Minibinder design against the Lon protease proteolytic domain

The starting design is a 69-residue minibinder that lays its first helix against the proteolytic domain of Lon protease from Nitratidesulfovibrio vulgaris. All structures and binding changes described here are computed, not measured.

Target sequence: TSQVGVCTGLAWTEMGGELLVVETALMPGSGRVEITGKLGDVMTESAKAALSYLRSRSDLFGLRPDFHKEIDIHVHVPEGATPKDGPSAGITLATSMVSALLGIPVRNDVAMTGEITLRGRVLPIGGLREKLLAAHRGQIGKVLVPRENEKDLKEVPGEILKGLEIVFVDHVDEVLPQALMA

Starting design: MLKISAKHLIILRLANSAAHDKGLVSDKTHDEIDAKLKAAQEAGKTVEVDFSGYPNNIVEKMKEKFILR

Structure prediction before any mutation:
Amino acid sequence: TSQVGVCTGLAWTEMGGELLVVETALMPGSGRVEITGKLGDVMTESAKAALSYLRSRSDLFGLRPDFHKEIDIHVHVPEGATPKDGPSAGITLATSMVSALLGIPVRNDVAMTGEITLRGRVLPIGGLREKLLAAHRGQIGKVLVPRENEKDLKEVPGEILKGLEIVFVDHVDEVLPQALMA
Amino acid sequence: MLKISAKHLIILRLANSAAHDKGLVSDKTHDEIDAKLKAAQEAGKTVEVDFSGYPNNIVEKMKEKFILR
């Protein structure tokens, strides 16, 4: 079911494509960001970038500019093989964090992949075919994919594409309206 | 004119920002809409917003997503 702070990403590993479920919880604190799970260490920089984007947009999100100083953020990234394409969960982490901060559930029928910059741009990833196959197997209805990966769709079997709504995104501002259940 | 519920205000401000970044709406259209949405967000109230500066196909999708939900 759709849950606050729980966002489905897509990973490409030596085992092929996999769903990557990220969970964010908030607690009173002093601004610490904790990342746990086997993949936590490899996701740290992406999580920091996602938090920077959120802080830079605090007015839009209805958050005080210093909101981060009174909470701790805990992100859990589940066990899995190391991703082959490097960081590609940035928008997944950003969506999970925004969901937790705003108390707005993430749609459970949406998956996504993409790296995030400090200003919220979405960068291309690897393994799109494997990622979309994983989404198809997991009965995901909509997948958010970096705009720059549109050219890679020609490598994906048509029957997989017919089963998925593919939305190309350039910026996290495009991701959140697609992913959050407002 | 679309009636926007309080729970959709942040999401729609994000969508308006994205449309502006992609060049789908003018600076004027973006700024007027964002100002109304921001004021409603701060007041915790519903608002009616004129989306006539948006492409028609996008407005039709908004009517389905934000008015009927």
């Amino acid at each position: 079911t759709s849950q606050v702070g729980v966002c489905t990403g897509l990973a490409w590993t030596e085992m092929g494509g996999e769903l990557l479920v990220v969970e964010t919880a908030l607690m009173p604190g002093s601004g610490r960001v904790e990342i746990t799970g086997k993949l936590g260490d490899v996701m740290t920089e992406s999580a920091k970038a996602a938090l920077s984007y959120l802080r830079s947009r605090s007015d839009l999100f209805g958050l005080r500019p210093d909101f981060h100083k009174e909470i701790d953020i805990h992100v859990h990234v589940p066990e899995g093989a190391t991703p082959k394409d490097g960081p590609s969960a940035g928008i997944t982490l950003a969506t999970s964090m925004v969901s937790a901060l705003l108390g707005i559930p993430v749609r459970n029928d949406v998956a996504m992949t993409g790296e995030i910059t400090l200003r919220g741009r979405v960068l291309p990833i690897g393994g799109l075919r494997e990622k979309l196959l994983a989404a198809h197997r997991g009965q995901i209805g909509k997948v958010l994919v970096p705009r720059e990966n549109e050219k890679d769709l020609k490598e994906v079997p048509g029957e997989i594409l017919k089963g998925l709504e593919i939305v190309f995104v350039d910026h996290v501002d495009e991701v959140l309206p697609q992913a959050l259940m407002a | 004119m679309l009636k926007i519920s309080a729970k959709h205000l942040i999401i729609l401000r994000l969508a308006n920002s994205a449309a502006h970044d992609k060049g789908l709406v003018s600076d004027k259209t973006h700024d007027e809409i964002d100002a109304k949405l921001k004021a409603a967000q701060e007041a915790g109230k519903t608002v009616e917003v004129d989306f006539s500066g948006y492409p028609n196909n996008i407005v039709e999708k908004m009517k389905e997503k934000f008015i009927l939900r």

On helix 1, the binder's Ile10, Ile11 and Leu14 cover a hydrophobic patch formed by the target's Leu60, Phe61, Leu102, Leu176, Pro177 and Leu180. Around it, binder Arg13 and Lys38 form salt bridges with target Asp59, binder Ser17 hydrogen-bonds to target Arg57 and Asp173, and binder Lys22 pairs with target Asp170 and Glu174. Each variant adds mutations to the working design, the best one so far.

1. L9A, S26D and N56G together are predicted to impair binding. Binder Leu9 lies in helix 1 and the other two in loops, and none has a steady contact with the target. The variant has no reliable docked position, which the contacts do not explain. The starting design is kept.

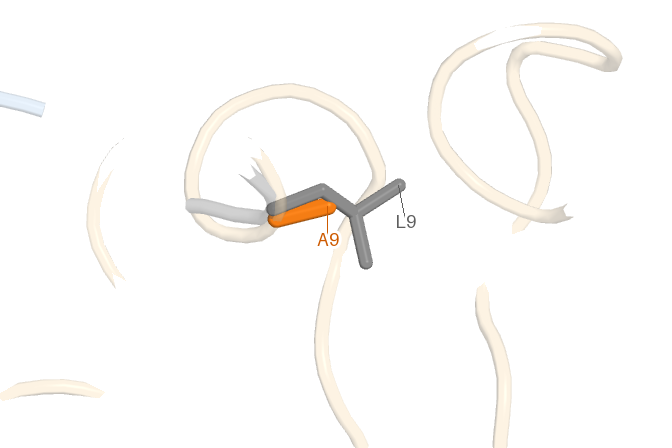
Close-up of L9A, with no target residue near enough to draw; in the close-ups, old side chains are gray, new ones orange and target residues blue. Dashes in these pictures mark polar contacts in a single prediction; the discussion ignores those that don't recur across predictions.

2. With R13L and K22P in helix 1, binding is predicted to be impaired. No dependable pose emerges. Leucine cannot replace Arg13's salt bridge to target Asp59, and proline cannot replace Lys22's to target Asp170 and Glu174. Proline may also distort the helix. Either mutation could be responsible, and both are dropped.

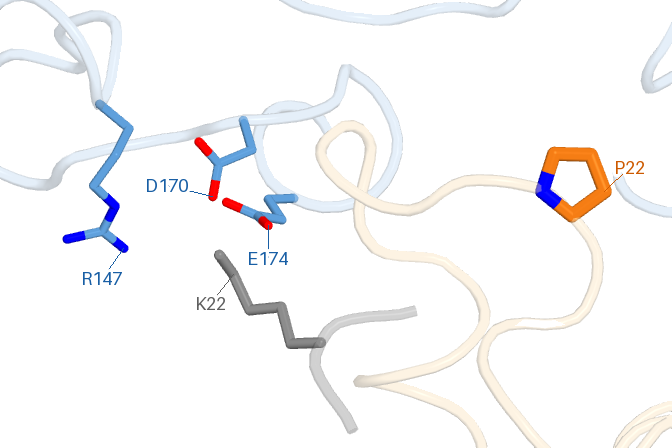
K22P, overlaid on the earlier pose, with target Arg147, Asp170 and Glu174.

3. The combination of R13Q, D21E and K65M is predicted to impair binding. Its placement on the target is uncertain. Gln13 lacks the charge that paired with target Asp59, while Glu21 keeps a negative charge where Asp21 sat near target Asp173. Lys65, in helix 3, only grazed target Pro177 and Gln178. The lost salt bridge is a plausible cause, and the starting design stays.

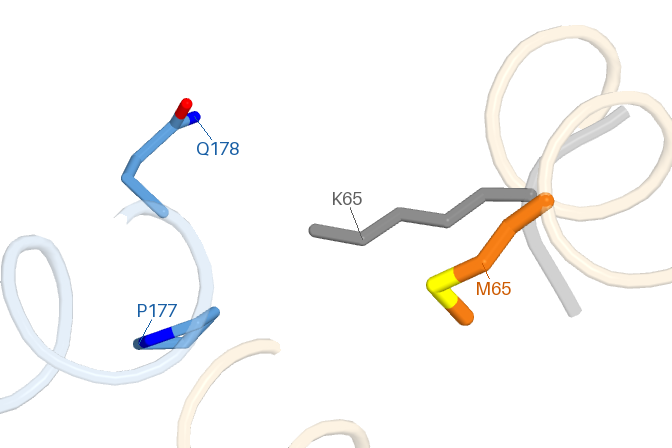
K65M, overlaid on the earlier pose, with target Pro177 and Gln178.

4. H8Q in helix 1 and K63Y in helix 3 are predicted to improve binding greatly. Gln8 still rests on target Ala182 but loses the histidine's hydrogen bond to that backbone, and position 63 has no steady target contact before or after. The gains appear elsewhere: binder Lys7 now hydrogen-bonds to the backbone of target Gly103 and lies against Ile104, and binder Ser17 packs against target Asp173. Helix 1 may be seated better, though neither mutation can be credited alone. This becomes the working design.

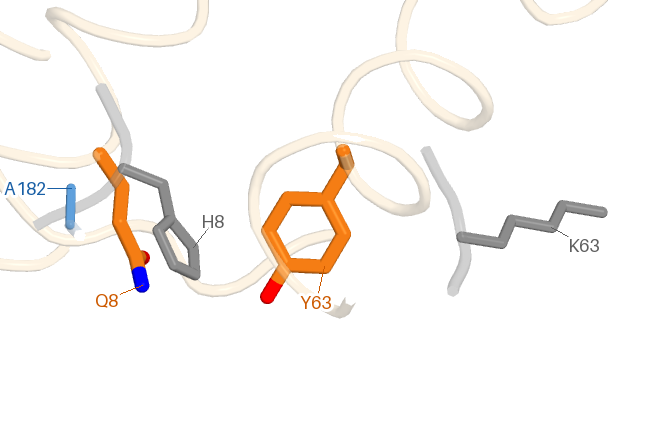
H8Q and K63Y, with target Ala182.

5. Pairing K7I with K22R, both in helix 1, is predicted to impair binding. Ile7 touches target Ile104 and Ala182, but its hydrocarbon side chain cannot hydrogen-bond to the Gly103 backbone. Arg22 keeps the salt bridge to target Glu174 while giving up the lysine's packing there. The missing hydrogen bond may be the greater cost. Neither mutation is kept.

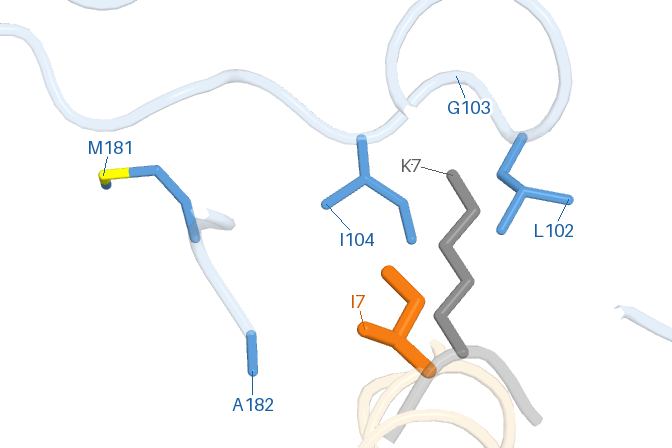
K7I, with target Leu102, Gly103, Ile104, Met181 and Ala182.

6. A large impairment of binding is predicted for I10L with L14Y. The binder no longer settles into a credible pose. Ile10 sat against target Phe61 and Leu102, and Leu14 nestled among target Leu60, Phe61, Asp173, Leu176 and Pro177. Tyrosine may be too bulky and polar for that central site, and leucine changes the branching at position 10. The working design is unchanged.

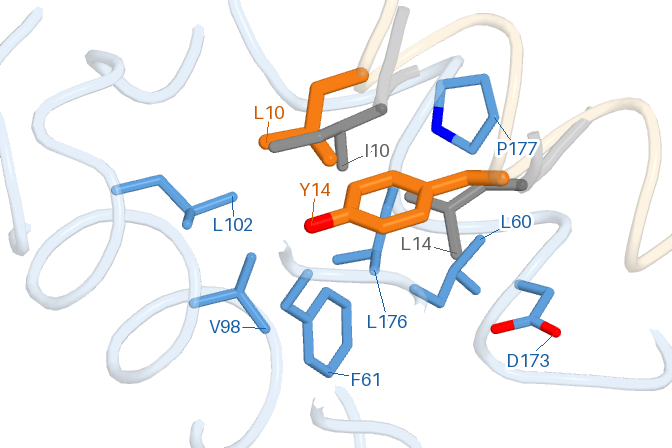
L14Y and I10L, with target Leu60, Phe61, Leu102, Asp173, Leu176 and Pro177.

7. R13F, S17R and D21E, along helix 1, are predicted to impair binding severely. No trustworthy complex results. In the working design, Arg13 pairs with target Asp59, Ser17 hydrogen-bonds to target Asp173, and Asp21 now has a salt bridge to target Arg121. Phenylalanine removes the first of these, arginine may crowd the serine's site near target Arg57, and glutamate alters the reach at position 21. All are discarded.

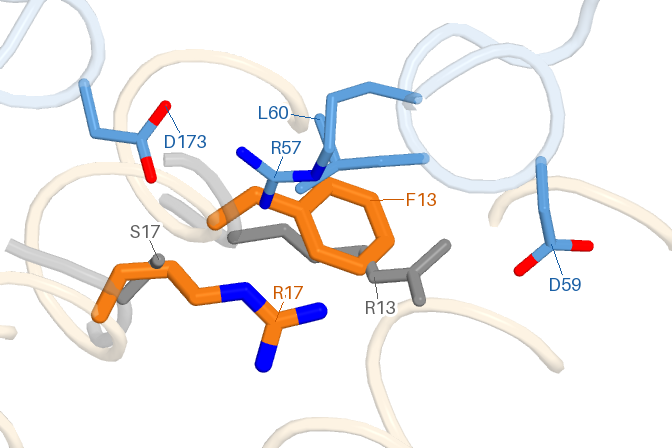
S17R and R13F, overlaid on the earlier pose, with target Arg57, Asp59, Leu60 and Asp173.

8. Binding is predicted to be strongly impaired by A15V and A18N in helix 1. Val15 packs against target Pro177, which the alanine only brushed, and binder Lys65 gains a hydrogen bond to that proline's backbone. However, Asn18 keeps Ala18's contact with target Glu174 but not with Asp173. Binder Ser17 also loses Asp173, and binder Asp21 loses its salt bridge to target Arg121. The larger side chains probably push this stretch of helix out of place, and the variant is set aside.

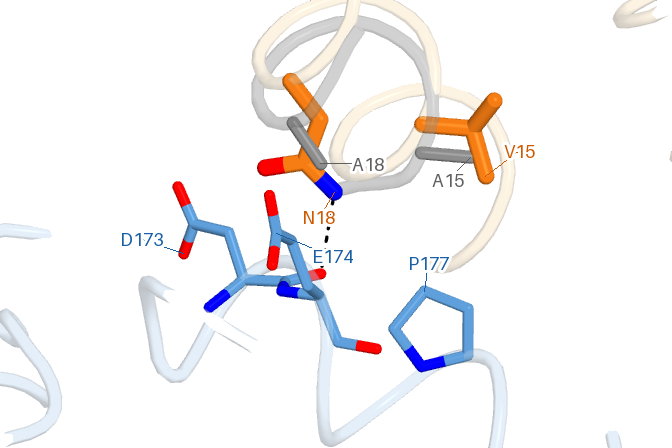
A18N and A15V, with target Asp173, Glu174 and Pro177.

9. Q8M in helix 1 and Q41M in helix 2 are predicted to impair binding markedly. Met8 rests on target Ala182 as glutamine did. Met41 only skims target Asp59 to Gly62, losing Gln41's hydrogen bond to the Leu60 backbone, which suggests that this site needs a polar donor. Binder Phe66 also leaves target Gln178, and binder Arg69 loses its bond to the target Leu180 backbone. Added contacts with target Asp170 and Asp59 apparently do not compensate, so the working design stands.

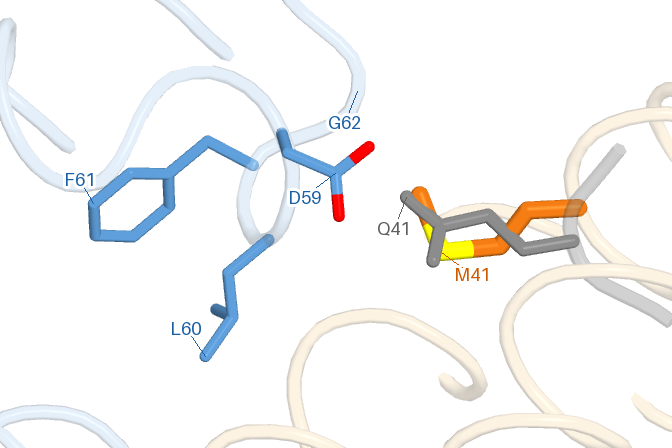
Q41M, with target Asp59, Leu60, Phe61 and Gly62.

10. For L14Q, Q41E and K65R, the prediction is greatly impaired binding. The docking becomes unreliable. Gln14 puts a polar amide where leucine filled the hydrophobic patch. Glu41 cannot donate a hydrogen bond to the target Leu60 backbone and brings negative charge near target Asp59. Both look likelier causes than the change at Lys65, which hardly reached target Gln178. None is retained.

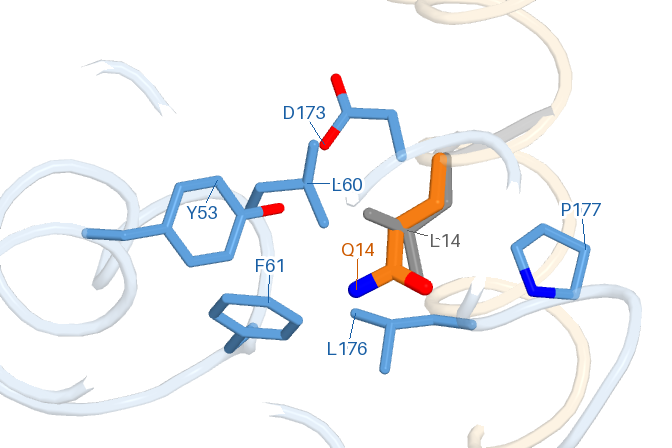
L14Q, overlaid on the earlier pose, with target Tyr53, Leu60, Phe61, Asp173, Leu176 and Pro177.

11. K22R, this time with V49S in strand 2, is predicted to improve binding. As in variant 5, Arg22 holds the salt bridge to target Glu174, loses the packing and stays near the like-charged target Arg147. Position 49 makes no steady target contact, so the interface offers no clear reason for the gain. The result does point toward K7I as the problem in variant 5. Both mutations enter the working design.

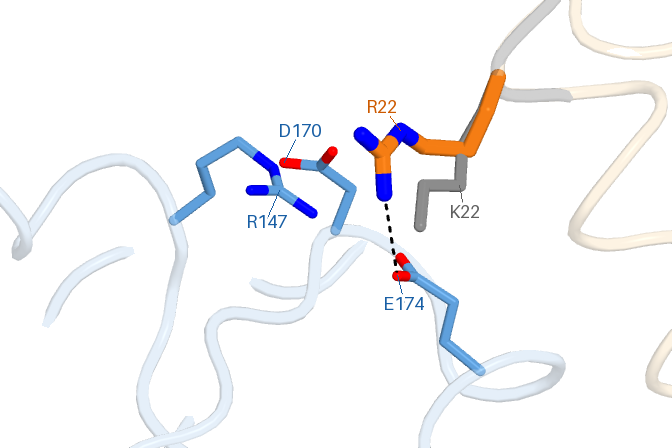
K22R, with target Arg147, Asp170 and Glu174.

12. L9A, R22K and Y54F are predicted to improve binding further. The restored Lys22 both pairs with and packs against target Glu174, and the repulsive approach to target Arg147 is gone. Ala9 and the loop residue Phe54 have no steady target contacts, like the residues they replace. With gains following swaps in both directions, position 22 seems to accept either basic residue. L9A is tolerated here, which shifts suspicion in variant 1 toward the loop mutations. All three are carried forward.

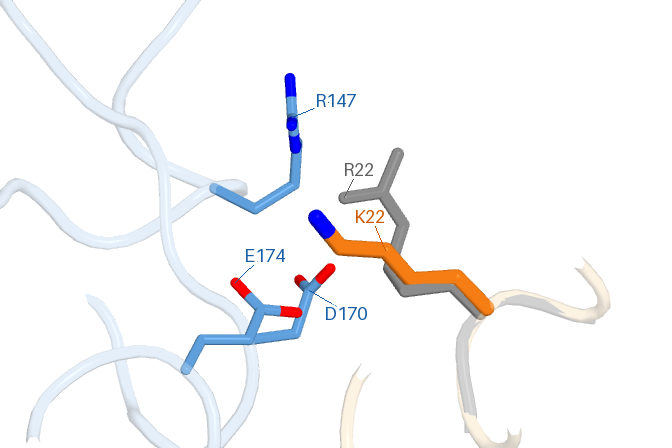
R22K, with target Arg147, Asp170 and Glu174.

13. Together, K7R and I11Q in helix 1 are predicted to impair binding sharply. Arg7 preserves the lysine's contacts with target Gly103 and Ile104 and adds Ala182. Gln11 hydrogen-bonds to the target Met181 backbone but abandons Ile11's packing on Pro177, Leu180 and Ala182. Binder Gln8 also leaves target Ala182, while binder Arg69 loses a backbone bond to target Gln178 and binder Arg13 gains one to target Leu60. New hydrogen bonds appear a poor trade for hydrophobic packing, and the variant is dropped.

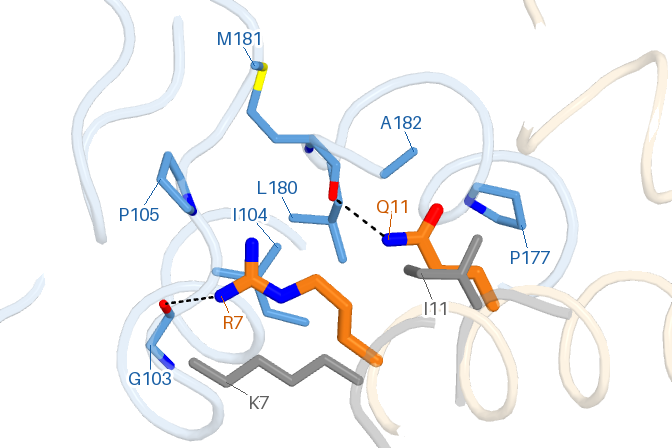
K7R and I11Q, with target Gly103, Ile104, Pro177, Leu180, Met181 and Ala182.

14. Q8H, K28E and R69Q leave predicted binding essentially unchanged. His8 still rests on target Ala182, though binder Ile11 loses that contact, and position 28 in helix 2 has no steady target contact. At the binder's C-terminus, Gln69 gives up Arg69's hydrogen bonds to the backbone of target Pro177, Gln178 and Leu180, but also avoids repulsion from target Arg107 and Lys142. These effects may cancel. Since histidine returns without evident cost, H8Q alone may not explain variant 4. The working design is kept.

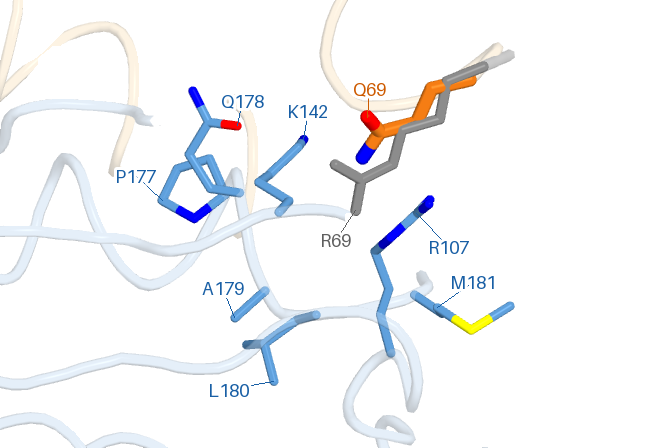
R69Q, with target Arg107, Lys142, Pro177, Gln178 and Leu180.

15. L14F with S17D, in helix 1, is predicted to impair binding substantially. Phe14 touches the same target residues as leucine, although the ring may fit them less well. Asp17 gains a salt bridge to target Arg57 but replaces the serine's hydrogen bond to target Asp173 with a like-charge encounter. Crowding, repulsion or both could be responsible, and neither mutation is adopted.

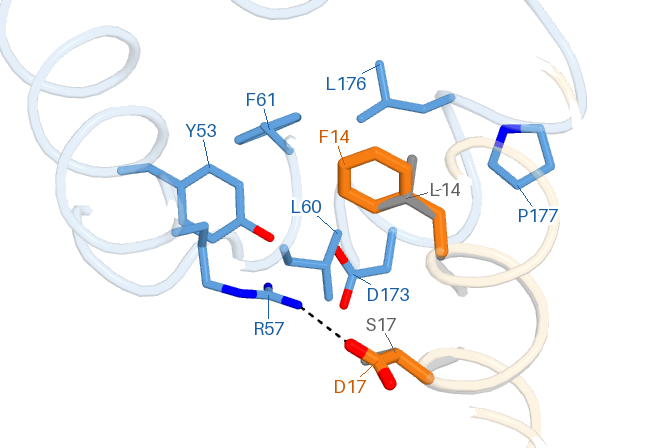
L14F and S17D, with target Arg57, Leu60, Phe61, Asp173, Leu176 and Pro177.

The best design is variant 12, which carries H8Q, L9A, V49S, Y54F and K63Y. It has a confidently modelled interface and is predicted to bind far better than the start. Of its mutated residues only Gln8 steadily touches the target, so the gain may be largely indirect.

Final design: MLKISAKQAIILRLANSAAHDKGLVSDKTHDEIDAKLKAAQEAGKTVESDFSGFPNNIVEKMYEKFILR

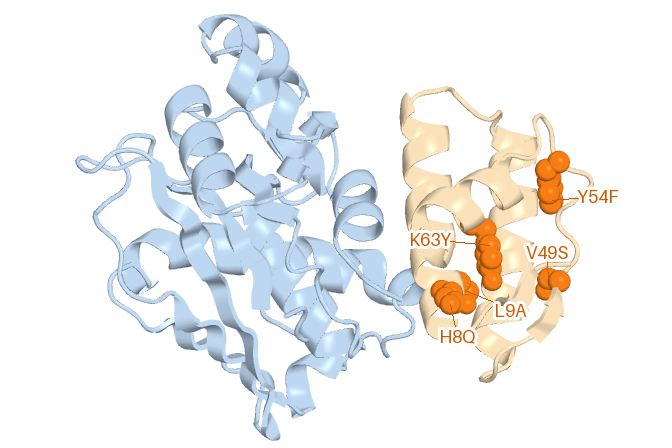
The final complex, with the target pale blue, the binder pale orange and side chains that differ from the start as orange spheres.

For this target, the predictions favor a helix with aliphatic Ile10, Ile11 and Leu14 covering the patch around target Phe61 and Pro177. Next to these, they favor small side chains at binder positions 15, 17 and 18, with Ser17 bonding to target Asp173. Around the rim, they favor positive charge at binder 13 and 38 for target Asp59, lysine or arginine at 22 for target Glu174, and Asp21 for target Arg121. Donors at binder 7 and 41 suit the backbone of target Gly103 and Leu60. Although mutations were always tested in groups, the predictions argue against polar residues at binder 11 or 14, aromatic rings at 14, bulk or negative charge facing target Asp173, and removing the charge of binder Arg13.